# A nanobody against the transcriptional regulator btr

The target was the transcriptional regulatory protein btr from Streptomycetaceae, possibly a single domain of it: MDARKFTERIAYRIRQDEHDLQGVTVLRGEHVYNCAETDRNVYFVKSGQVKTVMVTASGKRCLLDLYLPGHIFGELCLTSTRRTDTAVAMTDTELVRISHRRLLRILDREGLLENFTAHLTDRLAEQQRIIADLVTMESEMRLAARLLQLSHRFGQRCDRGMVISARLTQEELAEMVGTTRSRVGYFLKSFREAGLLESSRGSIIINQPNLASYVGERLALSGGLV

The starting binder was a nanobody (VHH) of 118 residues: QVQLVESGGGLVQAGGSLRLSCAASGSISGIAISGWYRQAPGKERELVAAIGTSDDITYYADSVKGRFTISRDNAKNTVYLQMNSLKPEDTAVYYCAAFELRLLKLYWGQGTQVTVSS

Modelled complex:
Amino acid sequence: MDARKFTERIAYRIRQDEHDLQGVTVLRGEHVYNCAETDRNVYFVKSGQVKTVMVTASGKRCLLDLYLPGHIFGELCLTSTRRTDTAVAMTDTELVRISHRRLLRILDREGLLENFTAHLTDRLAEQQRIIADLVTMESEMRLAARLLQLSHRFGQRCDRGMVISARLTQEELAEMVGTTRSRVGYFLKSFREAGLLESSRGSIIINQPNLASYVGERLALSGGLV
Amino acid sequence: QVQLVESGGGLVQAGGSLRLSCAASGSISGIAISGWYRQAPGKERELVAAIGTSDDITYYADSVKGRFTISRDNAKNTVYLQMNSLKPEDTAVYYCAAFELRLLKLYWGQGTQVTVSS
Repeated sequence: MDARKFTERIAYRIRQDEHDLQGVTVLRGEHVYNCAETDRNVYFVKSGQVKTVMVTASGKRCLLDLYLPGHIFGELCLTSTRRTDTAVAMTDTELVRISHRRLLRILDREGLLENFTAHLTDRLAEQQRIIADLVTMESEMRLAARLLQLSHRFGQRCDRGMVISARLTQEELAEMVGTTRSRVGYFLKSFREAGLLESSRGSIIINQPNLASYVGERLALSGGLV
Repeated sequence: QVQLVESGGGLVQAGGSLRLSCAASGSISGIAISGWYRQAPGKERELVAAIGTSDDITYYADSVKGRFTISRDNAKNTVYLQMNSLKPEDTAVYYCAAFELRLLKLYWGQGTQVTVSS
């Protein structure tokens, strides 16, 4: 099963049913839902950008994932009544709210249950990779790995490489990687000097083959788990 | 697992041409980028050319632009590097590489020698 096929097919169907579904507007910085809330809805991004985060007991923030137009998020509500994360609008965002029961009916009616299962297992494998990197890599290498994945997931081709279309600050990159904003700034400069990426007007442009070689050699030396 | 098998290397005079092939087998459905790297004696391995699996967008090192062409045959799961106007500086071991970018897996072939005599 191809997880891209799920994303495309569910987006198409949700757009077809939009007038029968509840629209939600969330302004930049506002929360779609909060940790510990009872919220059994899935959300589809029509426009804008959403991040999911956790805040530790010490007050540190961990950026868990990003969602751009065409993506759904919040699917843990299928098996859990309480949120374990917080969803925050990163820009002015338009969403479609879909009850967990409505989502299950759509998946069944459209024959998408196997595609959805593949989507979930792909997401699981990606999270396992991130966990492995947290244990086996230093923060510079973790940043390189996450930038490569972002360019694959959210990249748009331009003349000079893959532009990461998701708008992320250096602080948000630090929260994703588990390091400080100042170290991210230093690492990005080092990567730029090595020809792995370029910066242009607040965007990061990834040289995917070079960055993939940089990251992949490290992974090959560590024994190729996962 | 992904296995990559290179062929087409050899000895050629300056100005000549060679065509390298890289056949991929195994669990190839997740490969996002395929490409060629080379390593000359005493030098670091460098990117030569790469091609996207689904979009066919290409990347070339400046040293080979206009002389080398990368292409792929999806039916055969094979990537080609057409090398024209070869120079002695192109002498190196050429490695096929495949990148699975979702899980950050990088696969290499065993390499094929290209030698360009003057």

Residues are numbered sequentially along each chain, not by an antibody scheme. All structures and binding effects described here were computed, not measured.

The site was largely helical. The binder's CDR3 loop lay against a nonpolar patch formed by the target's A145, L148 and A212, with R129 and H152 alongside and the acidic D122 and E126 nearby. CDR1, CDR2 and part of the framework covered the target helix bearing Q208, P209 and S213, while CDR2 also reached R157 on a strand. Each variant was made from the best design so far, called the template, and compared with it.

## 1. Y59→D

The binder's Y59, in CDR2, hydrogen-bonded to the target's R157 and rested against both R157 and P209. Put simply, Y59→D was predicted to bind about as well as the template, and it was not kept.

D59 retained only the P209 contact, and the binder shifted. Its framework residues Y37 and L47 lost their contacts, but its D56 formed a salt bridge with R157 and its I57 met M162 and P209. These gains probably offset the losses.

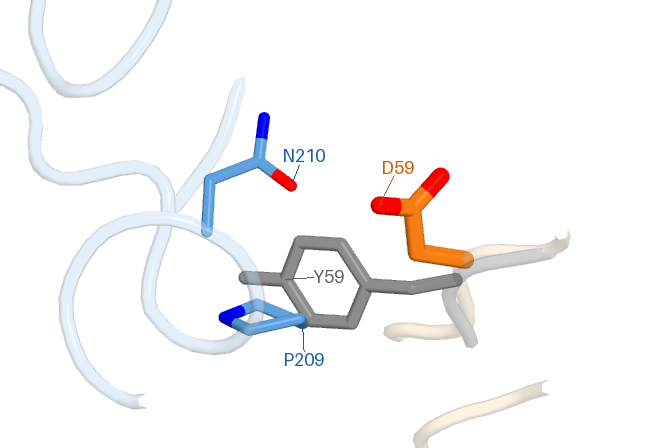
Y59→D near target P209 and N210, with the old binder laid onto the new pose; the old side chain is gray, the new one orange and target residues blue. Dashes in these pictures mark polar contacts in a single prediction; a bond that most other predictions lack is treated as absent in the text.

## 2. I57→W/Y59→D

This variant paired the same aspartate with a tryptophan in place of CDR2's I57, which had leaned on the target's R157. The pair was expected to weaken the complex greatly.

No reliable pose emerged. Since Y59→D alone had been tolerated, the bulky indole was the likelier cause, either by itself or by obstructing the shift that accompanied D59.

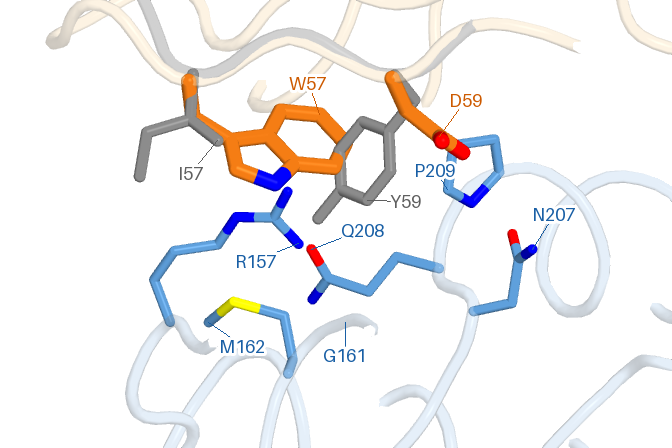
I57→W/Y59→D laid onto the template's pose, near target R157, M162 and P209.

## 3. F99→Y

In CDR3, the binder's F99 sat against the target's A212. Adding a hydroxyl to its ring appeared to diminish the predicted affinity.

Y99 still touched A212, but the binder's Y37 lost its hydrogen bond to the P209 backbone, and Y59 no longer lay against R157. The hydroxyl may have nudged the binder out of register, although the local contacts did not show how.

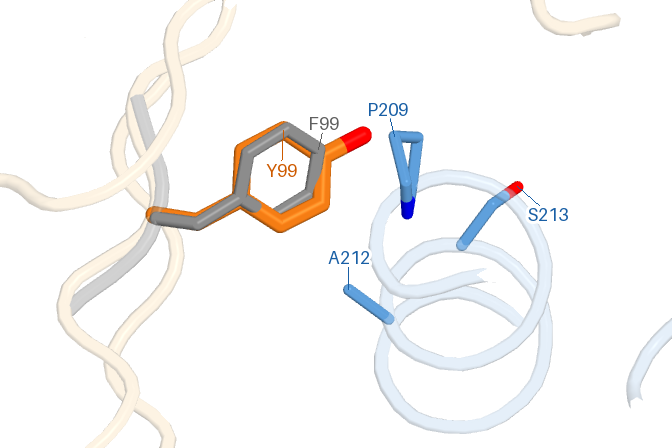
F99→Y beside target P209, A212 and S213.

## 4. L101→D/L104→D

Both of these CDR3 leucines covered the target's L148. L101 also touched H152, while L104 reached R129, A145 and Q149. With aspartates in their place, the modelled binder fell far below the template.

It could not be placed with confidence. Burying carboxylates against a nonpolar surface costs them their hydration, which probably explained the loss, though the shares of the two substitutions could not be separated.

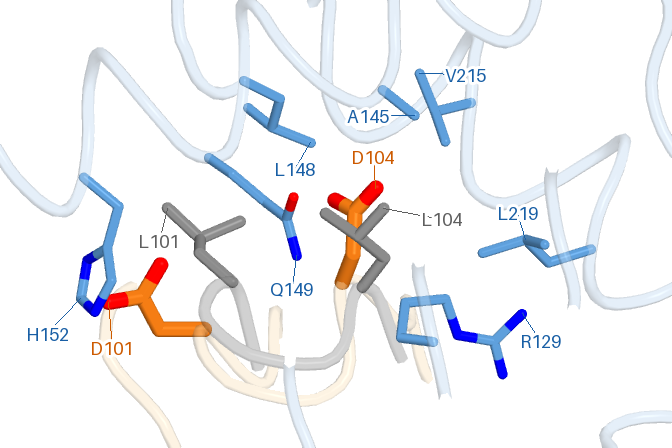
L101→D/L104→D laid onto the template's pose, near target R129, A145, L148 and H152.

## 5. A50→P/I57→V

In CDR2, the binder's A50 lay against the target's P209, and I57 against R157. The computed verdict on this variant was a looser complex.

P50 only grazed S213, and V57 had no lasting partner. The binder slid, with Y37 moving to the target's A220, L47 to E217 and F99 reaching V215. Proline may have distorted the binder's strand, or valine may have been too short; either could have loosened the hold around P209.

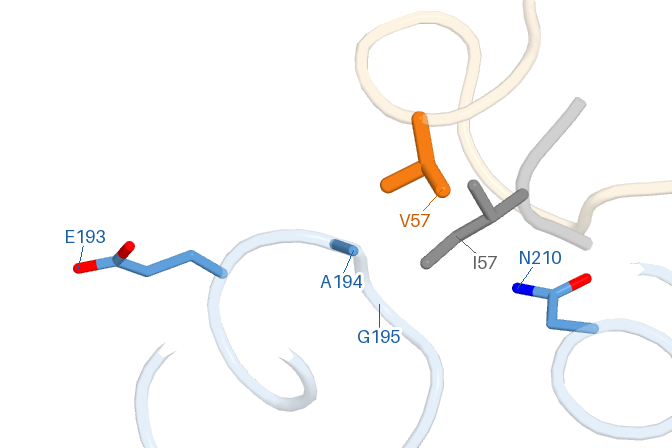
I57→V with the old binder laid onto the new pose, near target E193, A194, G195 and N210.

## 6. L104→G

This substitution removed the CDR3 side chain that sat among the target's R129, A145, L148 and Q149. In short, it was predicted to make the binder stick far less tightly.

No dependable pose remained. As a lone change, it marked L104 as a likely anchor: glycine would both empty the hydrophobic pocket and make the loop more flexible.

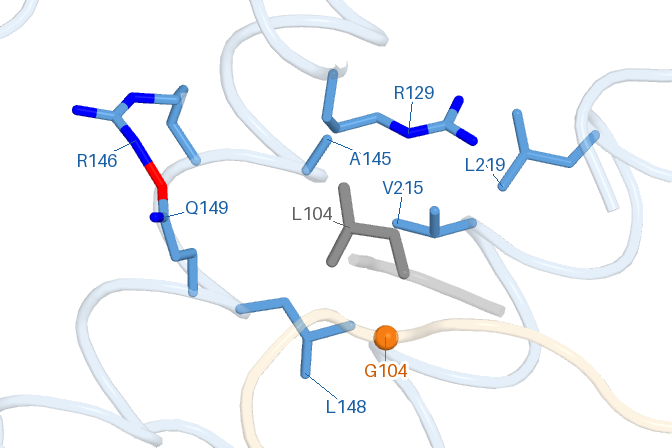
L104→G among target R129, A145, L148 and Q149.

## 7. R102→P

The binder's R102, in CDR3, formed salt bridges with the target's D122 and E126 and hydrogen-bonded to the D122 backbone, while its own backbone bonded to Q149. Proline was expected to leave the strength of the complex essentially unchanged, and the template stood.

P102 rested on A125 and E126 and kept the Q149 bond. The binder's L103 lost its packing there, L104 gained V215, and Y59 switched its hydrogen bond from R157 to Q208. The salt bridges were apparently dispensable, perhaps because water competed for them or because a stiffer loop compensated.

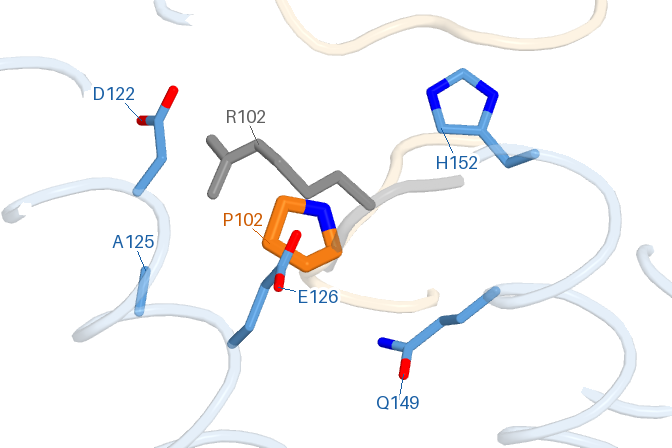
R102→P near target D122, A125, E126 and Q149.

## 8. Y59→R/R102→E

The binder's Y59 had bonded to the target's basic R157, and R102 to the acidic D122 and E126. These two substitutions seemed to cut the predicted affinity sharply.

The variant had no convincing pose. Each position had tolerated another residue, but here each new side chain would have faced a like charge. Repulsion at either site or both was a plausible cause.

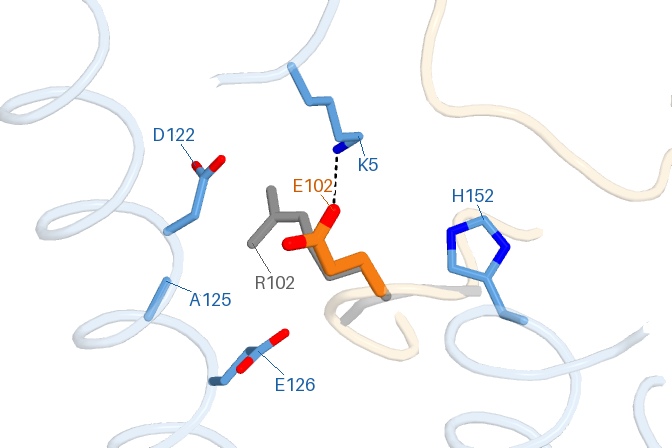
R102→E near target D122, A125 and E126.

## 9. F99→D/L104→N/K105→T

In CDR3, F99 had touched the target's A212, L104 had occupied the pocket by A145 and L148, and K105 had merely brushed V226. On computed binding, the triple variant ranked far behind the template.

Its position on the target was unresolved. Making two hydrophobic contacts polar probably mattered more than changing the peripheral lysine, though none of these substitutions was tested alone.

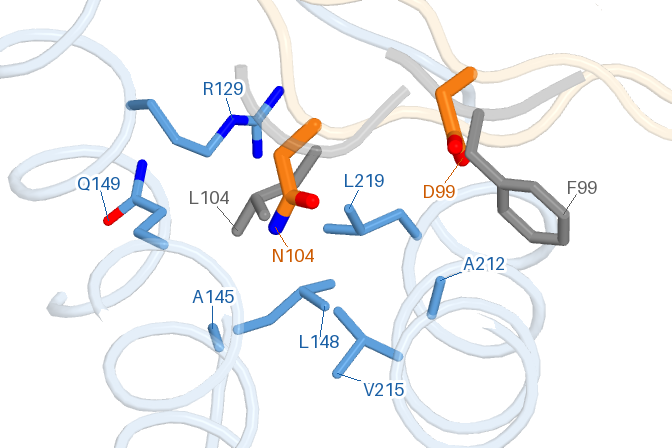
F99→D/L104→N laid onto the template's pose, near target A145, L148 and A212.

## 10. A50→V/L104→M

This variant enlarged the binder's A50, which met the target's P209, and put methionine in place of L104, beside A145 and L148. The prediction was a much looser complex.

No pose was well supported, even though both substitutions were nonpolar. Valine may have crowded P209, or unbranched methionine may have fitted the leucine's pocket poorly. Hydrophobicity alone was apparently not enough.

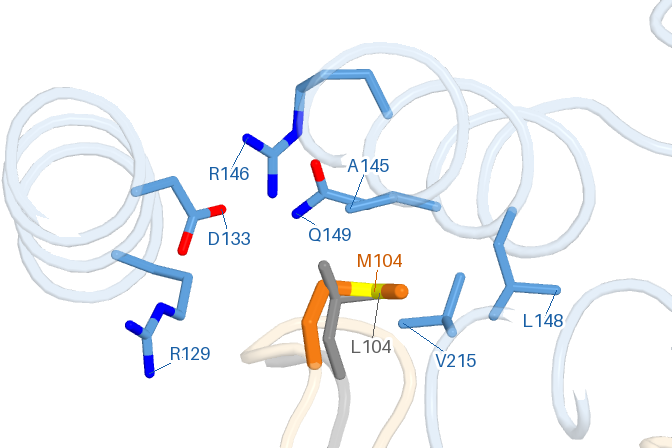
L104→M among target R129, A145, L148 and Q149.

## 11. F99→Y/R102→Y

Tyrosines replaced the binder's F99, next to the target's A212, and R102, next to D122 and E126. Put plainly, the variant was predicted to hold on far more weakly.

It yielded no trustworthy pose. F99→Y had already been unfavorable alone, and the larger loss suggested that a bulky ring at 102 added to the problem.

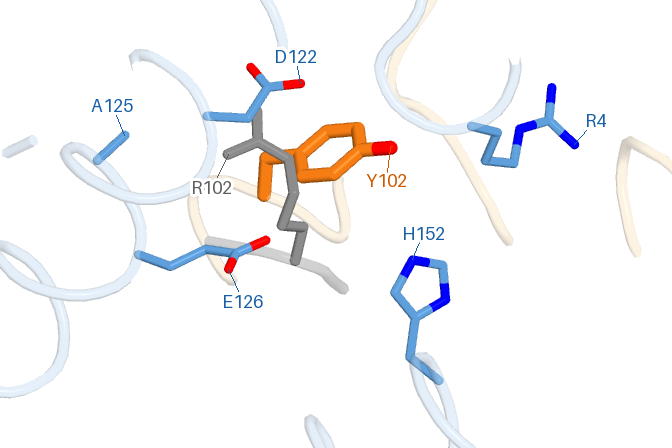
R102→Y laid onto the template's pose, near target D122, A125 and E126.

## 12. I33→N

In CDR1, the binder's I33 pressed against the target's Q208. Asparagine was expected to strengthen the complex, and this variant became the template.

N33 only skimmed Q208, P209 and A212, so its own contacts did not explain the gain. In CDR3, L104 now reached the target's V215 and L219, while R102 gained A125 and gave up E126 and Q149. Removing the branched isoleucine may have let CDR3 settle further onto the nonpolar patch.

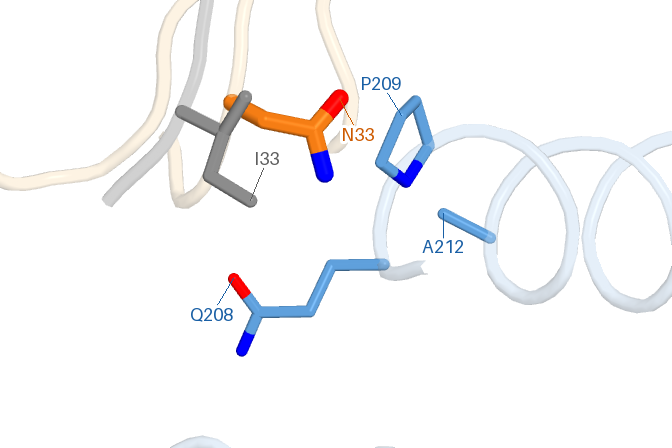
I33→N beside target Q208, P209 and A212.

## 13. G52→D/S54→D/I57→F

In CDR2, G52 and S54 had no steady partners, and I57 now lay against the target's M162. Together, the substitutions appeared to enhance the predicted affinity, and all three were carried forward.

D52 formed a salt bridge with the target's R157, as did the binder's existing D55, and D54 paired with R4. F57 lay against R157 and D159. Carboxylates and an aromatic face both suit a guanidinium group, so enclosing R157 probably helped, but no single substitution could be credited.

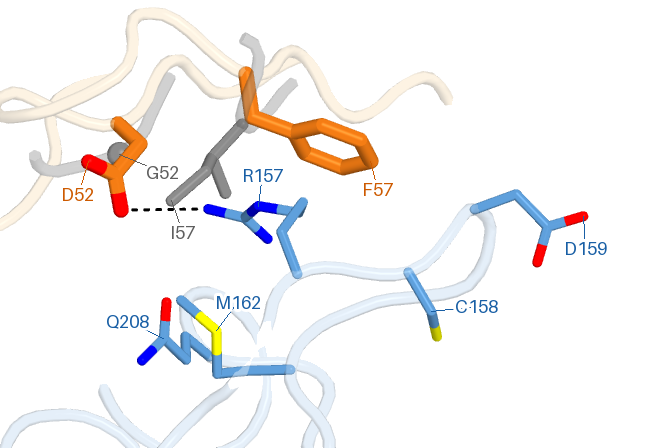
G52→D and I57→F near target R157, D159 and M162.

## 14. G30→T/S34→T/L106→F

The binder's G30 and S34, in CDR1, made no lasting target contacts, whereas L106 in CDR3 covered the target's S213 and G216. When modelled, this variant underperformed the template.

Neither threonine found a partner. F106 added a contact with A212, but the binder's L47 left P209, and Y37 traded packing on S213 for a hydrogen bond to it. The larger ring may have lifted the framework, or the threonines may have altered CDR1; the contacts did not settle which.

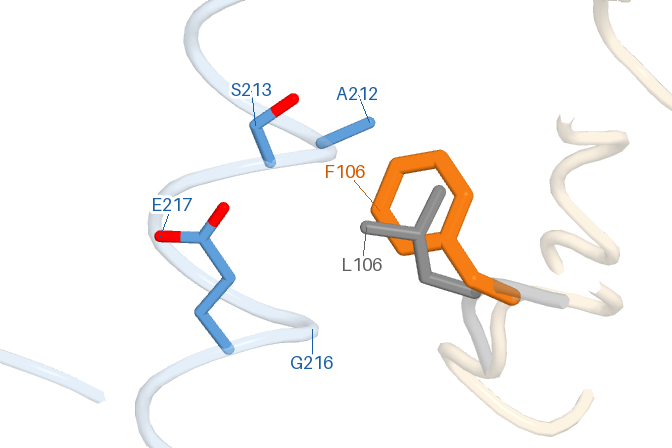
L106→F against target A212, S213 and G216.

## 15. A32→L/D56→G

The binder's A32, in CDR1, only just reached the target's H152, and D56, in CDR2, had no steady contact. The computed result was a tighter complex, and both substitutions entered the template.

L32 settled against L148 and H152, the same surface used by the binder's L101, although L47 lost P209. G56 stayed clear of the target. Better coverage of the hydrophobic patch was the likeliest reason, but glycine may also have eased the CDR2 turn.

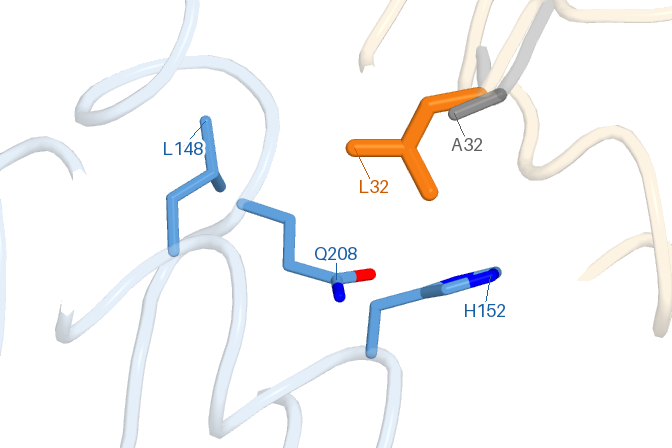
A32→L near target L148, H152 and Q208.

## 16. D55→E/Y59→T/L106→M

In the template, the binder's D55 formed a salt bridge with the target's R157. Y59 hydrogen-bonded to that arginine and lay across G161, N207 and P209, and L106 covered S213 and G216. In sum, the variant was predicted to bind far less tightly, and it was discarded.

E55 found no stable partner, T59 scarcely reached P209, and M106 kept only S213. The binder's L47 regained P209, but N33 lost its contact there. Dismantling much of the network around R157 probably drove the loss, with glutamate keeping the charge but not the geometry.

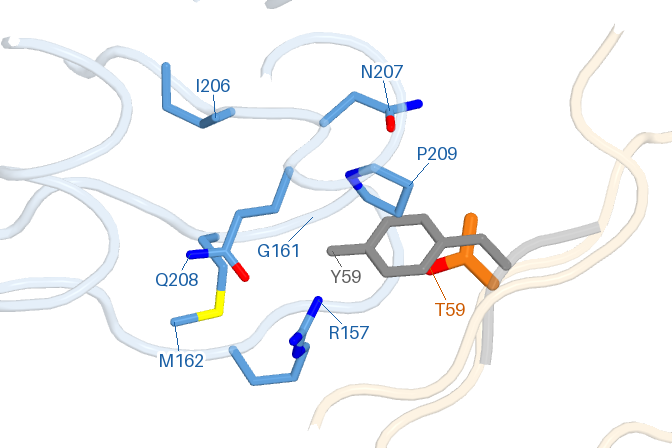
Y59→T near target R157, G161, N207 and P209.

## The resulting design

The best design was variant 15, carrying A32→L/I33→N/G52→D/S54→D/D56→G/I57→F: QVQLVESGGGLVQAGGSLRLSCAASGSISGILNSGWYRQAPGKERELVAAIDTDDGFTYYADSVKGRFTISRDNAKNTVYLQMNSLKPEDTAVYYCAAFELRLLKLYWGQGTQVTVSS

It was predicted to bind far better than the starting nanobody, with a confidently modelled interface. The salt bridge between its D54 and the target's R4 was not among its final contacts.

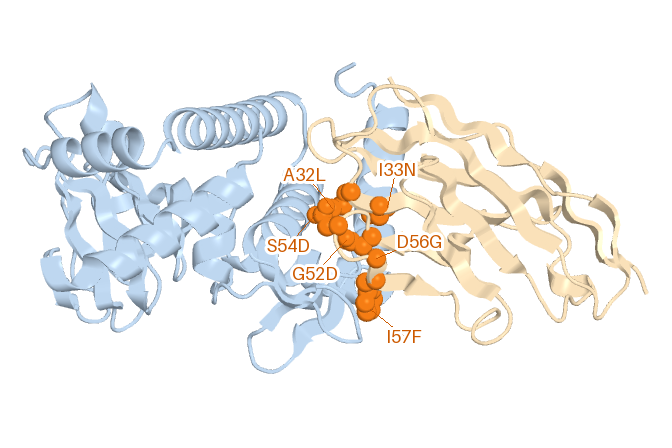
The whole final complex, with the target pale blue, the binder pale orange and side chains that differ from the start as orange spheres.

## What the target wants from a binder

The predictions favored hydrophobic coverage of the target's helical patch. The binder's L104 fitted against R129, V215 and L219, L32 and L101 shared L148 and H152, and F99 spanned L148 and A212. Leucine at 104 and phenylalanine at 99 had the firmest support, since single substitutions at each weakened predicted binding.

Around the target's R157, they favored short acidic side chains at binder positions 52 and 55, with phenylalanine at 57 and tyrosine at 59, although this evidence came from combined changes and Y59 had been replaceable in the starting design. Along the helix from P209 to G216, they favored asparagine over isoleucine at 33 and retained Y37, a small alanine at 50 and leucine at 106. Position 102 did not need its salt bridges.

The predictions argued against polar groups or cavities in the hydrophobic patch and against like charges facing R157 or the D122 and E126 pair. Variants with tryptophan at 57, valine or proline at 50, or tyrosine at 102 also fared poorly, though each of these was tested only alongside another substitution.